Designing a minibinder against YgzC

A tryptophan, with a phenylalanine right beside it, sits in a loop next to an otherwise largely helical site on our target, the spore coat protein F-like protein YgzC of Bacillus subtilis.

Target sequence: MYRSKKQSQILSYQELLKKQRRWFPIEQSLCPKDILDLLTTIKTSINKYTVATTATENPHIRRALHDQLDTAVYLHDELSDLLLEKGWLG

Starting minibinder, 87 residues: SELRALLLGELGPDEQERVLNKFKKQVKASSVLTEDSKKAIITKIDEAKAAVADYKKEPNNTDKEILVFIAPQGLLITITKVVLKMA

Co-folded model of the target and the binder:
């Protein structure tokens, strides 16, 4: 009646995989949560580039920020496409 | 998670360094990453550590402060590219 969580995490290996991939899939195959977490991280990162580009007058730093921003937007699109292809977005 | 906070530039320099060292150990121990992917990620980890070390030498240097932010973004980009290759 409660003993809440039990060990259905019983397959301890699967529980370890969940803990290990709680954010990044170093030790297991990809799952929807990992891709969604990465996508939200990239979205938040894109906001921070806008603030960073207004903080410096160094042209080399501005160029690096612009290049990273362009890449981040491209990767956001690639991750979104992956989620659609896998059927992991509604 | 500590990795997400690192990648978003939300950690102070000491915590950033600690999390980078922890993540580097995890990458080295991975059984699913290719050696090329490990090298790419470790290179970005080491670049981020160097940016932190440089900033600590000149903590009033705005450019070095921004470079501490930029290096984890390069790591995020590299991680994402590796993930896309695995898919």
């Amino acid at each position: 009646m409660y003993r809440s969580k039990k060990q259905s995490q019983i397959l301890s290996y699967q529980e370890l995989l969940k803990k290990q991939r709680r954010w990044f899939p170093i030790e297991q195959s990809l799952c929807p949560k990992d891709i969604l977490d990465l996508l939200t991280t990239i979205k938040t990162s894109i906001n921070k580039y806008t603030v960073a580009t207004t903080a410096t007058e160094n042209p080399h730093i501005r160029r690096a920020l612009h290049d990273q921003l362009d890449t981040a937007v491209y990767l956001h699109d690639e991750l979104s496409d992956l989620l659609l292809e896998k059927g992991w977005l509604g | 998670s500590e990795l997400r906070a690192l990648l978003l530039g939300e950690l102070g320099p000491d915590e950033q360094e600690r999390v980078l060292n922890k993540f580097k150990k995890q990458v080295k121990a991975s059984s699913v990453l290719t050696e090329d992917s490990k090298k790419a990620i470790i290179t970005k980890i080491d670049e981020a550590k160097a940016a932190v070390a440089d900033y600590k030498k000149e903590p009033n240097n705005t450019d070095k402060e921004i470079l501490v932010f930029i290096a984890p973004q390069g790591l995020l980009i590299t991680i994402t590219k590796v993930v896309l290759k695995m898919a």

The binder lays its fourth helix along the target's helices, while its first helix reaches from target W23 to K48. Every structure and effect here comes from computer prediction, with nothing measured. We compare each variant with the reference, the best design so far, and mutations always belong to the binder.

1. Think of I45T+K49L+K81Q as neutral for predicted binding. Binder positions 45 and 49, in helix 3, have no lasting contact with the target before or after. In helix 4, glutamine 81 rests against target L75 just as lysine does, suggesting that this contact needs no charge. The starting design remains the reference.

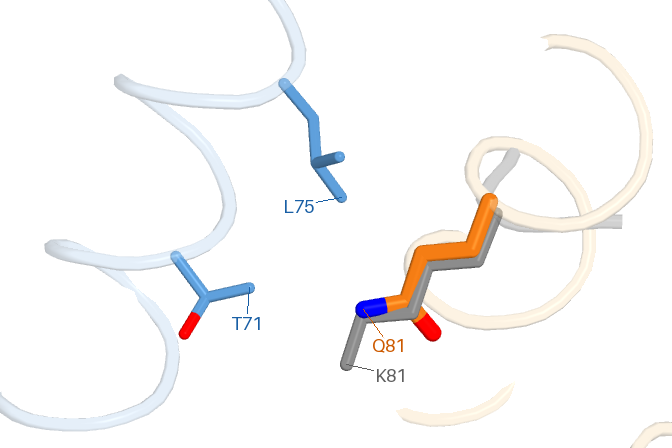
K81Q beside target T71 and L75, with the old side chain gray, the new one orange and target residues blue. Throughout, dashed lines are the polar contacts of just the one model drawn; the description keeps to bonds found in a majority of the models.

2. Once A29K+V32I+L76M is made, the binder is expected to grip more loosely than the reference. Isoleucine 32, in a loop, adds target Q28 to its partners, methionine 76 in helix 4 adds target S45, and lysine 29 grazes target E27. But binder S30 loses its hydrogen bond to the backbone of target I26, so the extra bulk may disturb the existing fit.

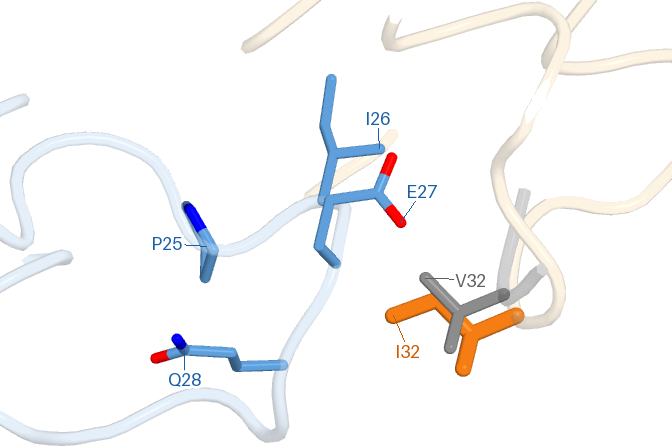
V32I with target P25, I26, E27 and Q28.

3. In this binder, T62I+D63N+I77L boosts predicted binding. All three lie in helix 4. Leucine 77 keeps target Q68, T71 and L75 and adds A72. Position 62 loses a faint contact with target A55, and asparagine 63 gives up hydrogen bonds to target T56 and N58. These mixed changes don't clearly explain the gain, and all three mutations enter the new reference.

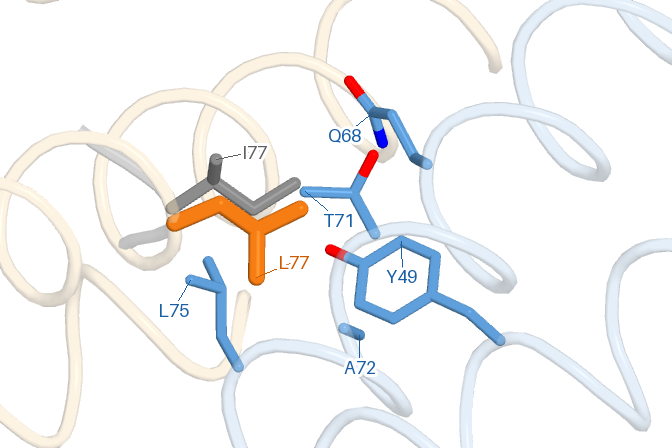
I77L among target Q68, T71, A72 and L75.

4. With F23W in place, we expect the binder to hold the target about as well. This helix 2 residue still meets target I26, and its larger ring now reaches the target's own W23. Binder S30 and M86 lose some packing, which may offset that addition. We keep phenylalanine.

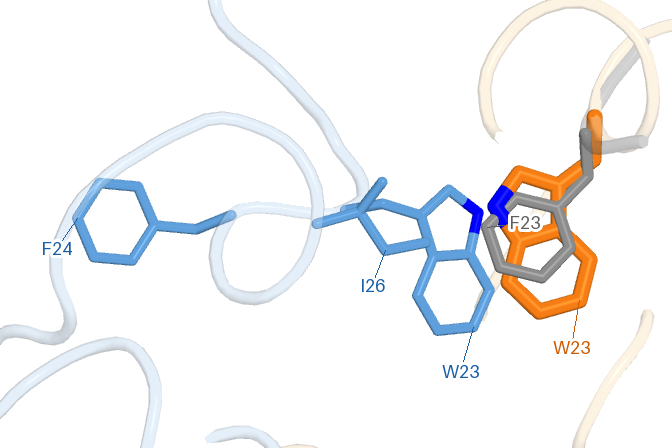
Binder F23W near target W23, F24 and I26.

5. Predicted affinity following R4Q+Q26M+N63D turns out lower. Glutamine 4 keeps a hydrogen bond to target T41, methionine 26 settles against target W23 and I26, and aspartate 63 regains its bonds to target T56 and N58. The cost may lie elsewhere, since binder F69 loses its packing against target K48 and Y49, but we can't single out a mutation.

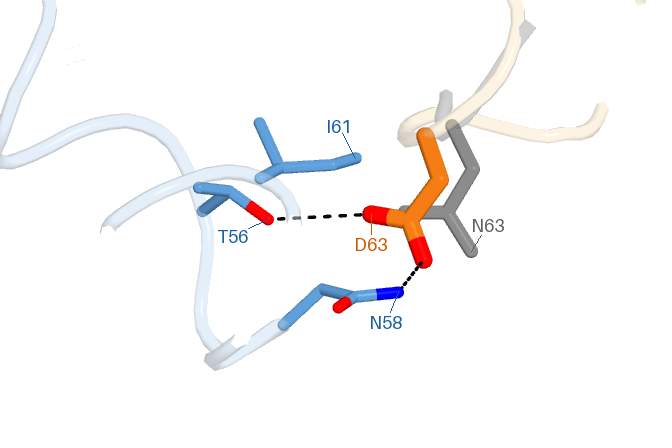
N63D with target T56, N58 and I61.

6. Q26Y yields a binder predicted to grip about as firmly as the reference. In helix 2, glutamine only brushes target R21 and I26, whereas tyrosine lies against both and hydrogen-bonds to R21. Meanwhile binder Q73 loses its bond to target S45, so gains and losses may cancel. Glutamine stays.

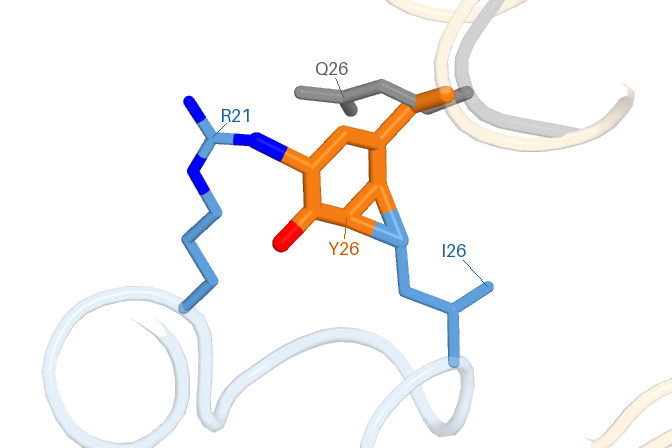
Q26Y beside target R21 and I26.

7. Think of T80L as a downgrade to modelled binding. Threonine 80, in helix 4, nestles among target L38, I42, L75 and L79, while leucine retains only I42 and L75. Although those surroundings are hydrophobic, a greasier side chain doesn't help, probably because the space suits a compact one. We keep threonine.

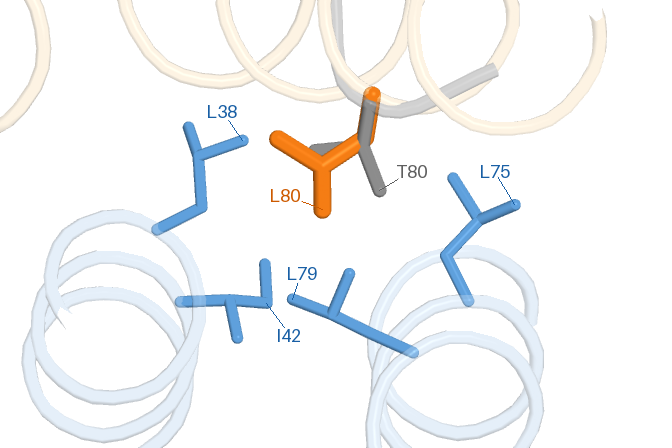
T80L among target L38, I42, L75 and L79.

8. Once L77I is made, the predicted grip is tighter than the reference's. Restoring isoleucine drops the contact with target A72 but keeps Q68, T71 and L75, and binder E10 recovers its salt bridge to target K48. Branching near the backbone may fit better here, which suggests that leucine was only a passenger in variant 3. The new reference is the start plus T62I+D63N.

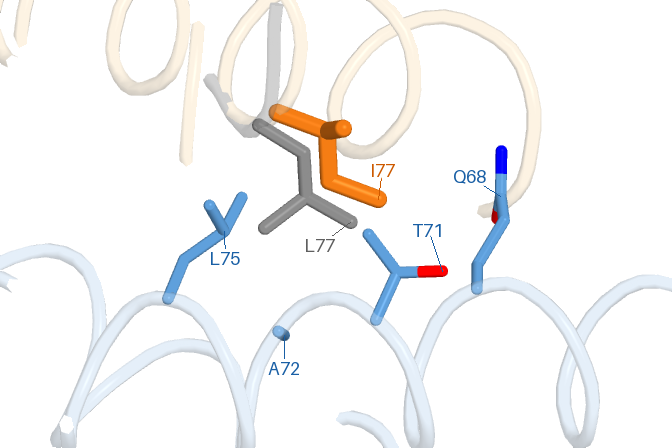
L77I with target Q68, T71, A72 and L75.

9. In this binder, E10Q leaves computed binding essentially unaltered. The loop glutamate forms a salt bridge with target K48, which neutral glutamine merely skims. That charge pair therefore seems to contribute little, and is an unlikely explanation for the previous gain. The reference stands.

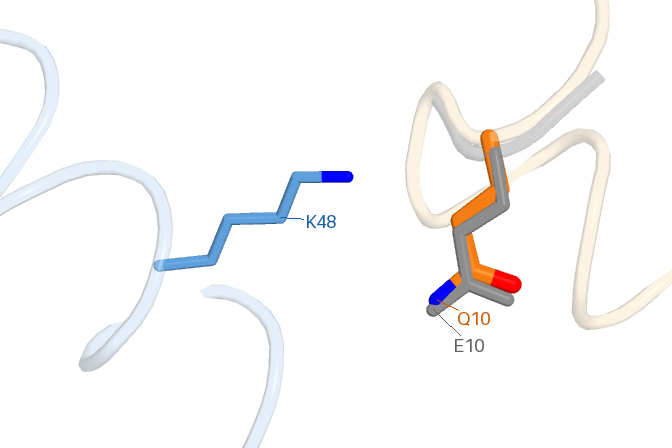
E10Q beside target K48.

10. With R4L+L8S+L33M in place, the prediction is slightly weaker binding. In helix 1, arginine 4 hydrogen-bonds to target T40, T41 and T44, whereas leucine's side chain cannot and leans on target W23 and D37. Shrinking leucine 8 to serine loses target T41, S45 and K48, leaving T44. Methionine 33, in a loop, adds target F24, perhaps softening those losses. We take none of them forward.

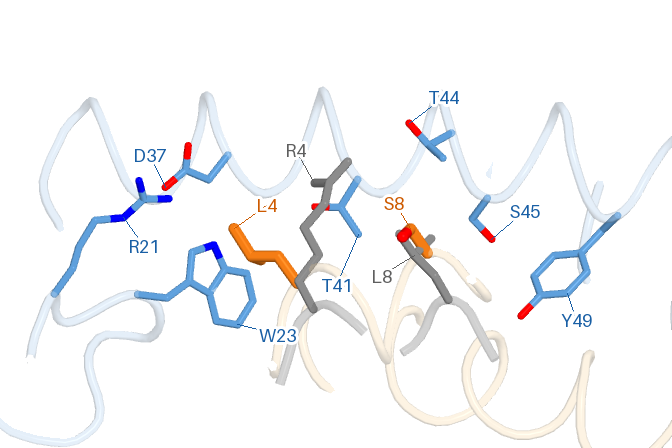
L8S and R4L near target W23, D37, T41, T44 and S45.

11. Computed affinity following R4N+V68N+V83L turns out far lower. The short asparagine 4 hardly reaches target T41, and position 68 loses its backbone hydrogen bond to target Y49. Near the end of helix 4, leucine 83 trades target F24 and L38 for I26 and I35. The binder's whole placement shifts, possibly because lost polar anchors and added bulk act together.

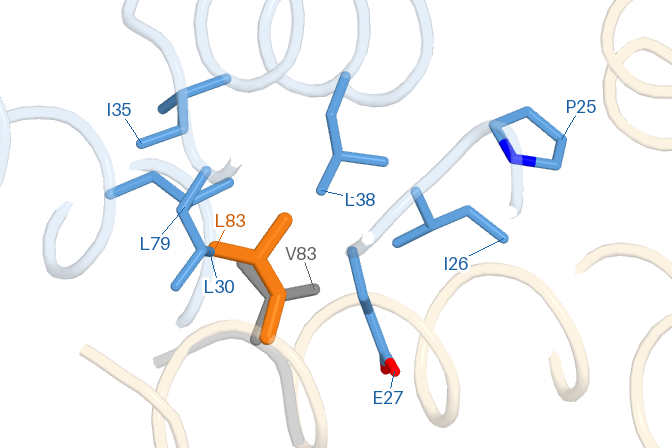
V83L among target I26, L30, I35 and L38.

12. R4Q+I62V+V83I yields a binder expected to grip less firmly than the reference. Isoleucine 83 keeps valine's partners, target F24, L30 and L38, and valine 62 rests on target I61. Glutamine 4 touches target W23 and still bonds to T41, but no longer to T40 or T44. Losing arginine is a plausible cause, though crowding at binder position 83 could also contribute.

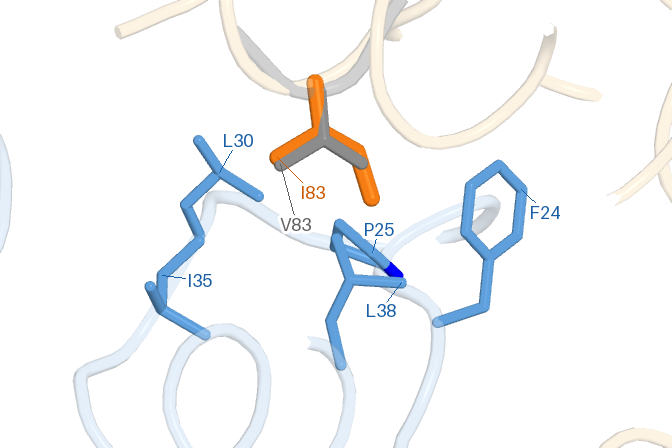
V83I with target F24, L30 and L38.

13. Think of K25E+N63D+P72L as an upgrade to predicted binding. Aspartate 63 hydrogen-bonds to target T56 and meets I61, where asparagine has no stable contact, although N63D also appears in the weaker variant 5. Binder position 25 stays off the interface, and position 72 loses a glancing contact with target Y49. Because proline interrupts helical hydrogen bonding, replacing it may help helix 4 settle, and binder I66 does now reach target A52 and A55. This becomes the reference.

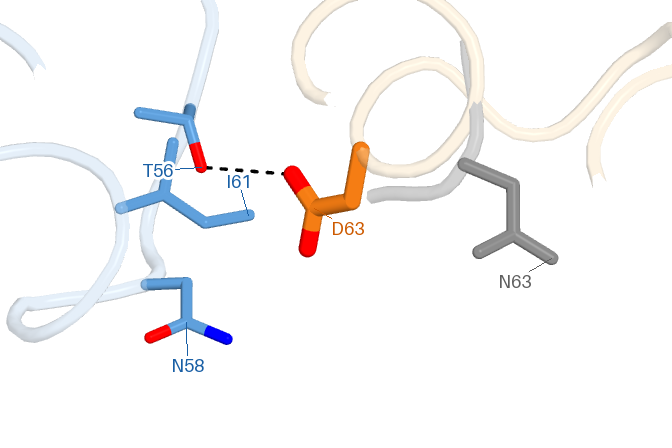
N63D near target T56, N58 and I61, with the old binder laid onto the new pose.

14. Once I70Q is made, the modelled grip is about as tight as the reference's. Glutamine preserves this helix 4 position's contact with target L65 and its backbone bond to target Q68, adding packing against A64 and Q68 and a side-chain bond to Q68. The cost of burying a polar group may balance those gains. Isoleucine stays.

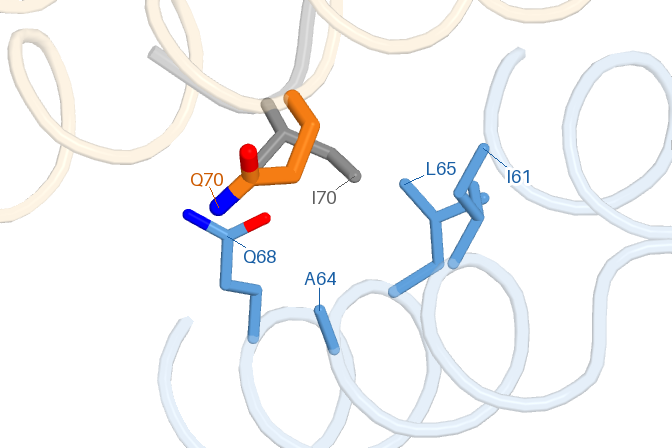
I70Q among target I61, A64, L65 and Q68.

15. In this binder, E25K+Y55L+I62T makes no clear difference to predicted binding. Binder positions 25 and 55 have no persistent target contact either way, and threonine 62 sits against target A55 as isoleucine does. Undoing two earlier mutations at little apparent cost points toward P72L as important, though no variant isolates it. The reference is unchanged.

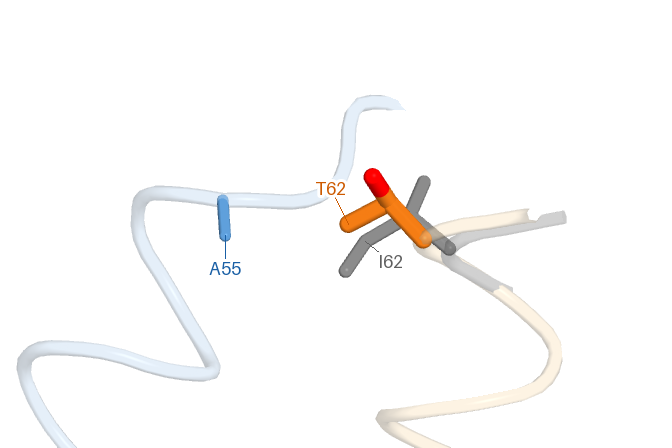
I62T beside target A55.

The best design overall is variant 13, which differs from the start by K25E+T62I+P72L and is predicted to bind far better.

Final sequence: SELRALLLGELGPDEQERVLNKFKEQVKASSVLTEDSKKAIITKIDEAKAAVADYKKEPNNIDKEILVFIALQGLLITITKVVLKMA

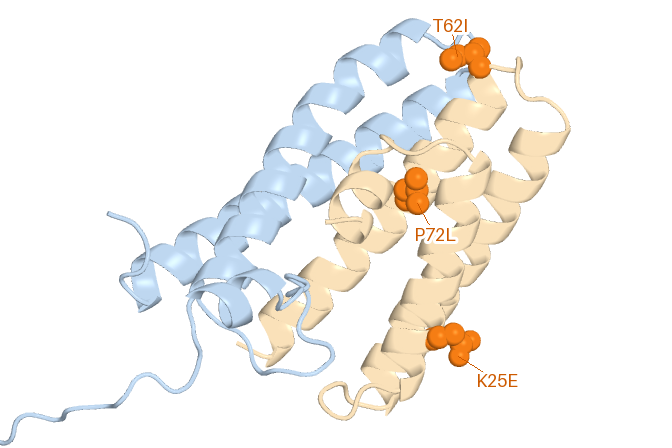
The final complex, target pale blue and binder pale orange, with side chains that differ from the start as orange spheres.

So what does this target want? The predictions favor a long, mostly hydrophobic face on helix 4. Binder I66, F69 and I70 gather around target L65, and L76, I77, T80, V83 and L84 continue the strip, with D63 and Q73 supplying hydrogen bonds to target T56 and S45. Binder L3, L7, F23 and V32 cover the target's tryptophan-bearing loop.

The clearest preferences are for side chains that branch near the backbone: isoleucine over leucine at binder position 77, and threonine over leucine at 80. Less certainly, because these changes come in groups, the predictions favor arginine at 4 facing the target's threonines, leucine at 8, valine at 83 and leucine in place of proline at 72. They argue against enlarging positions 80 and 83 or giving up that arginine, and they show no clear reward for larger rings at binder positions 23 and 26, or for an extra hydrogen bond at 70.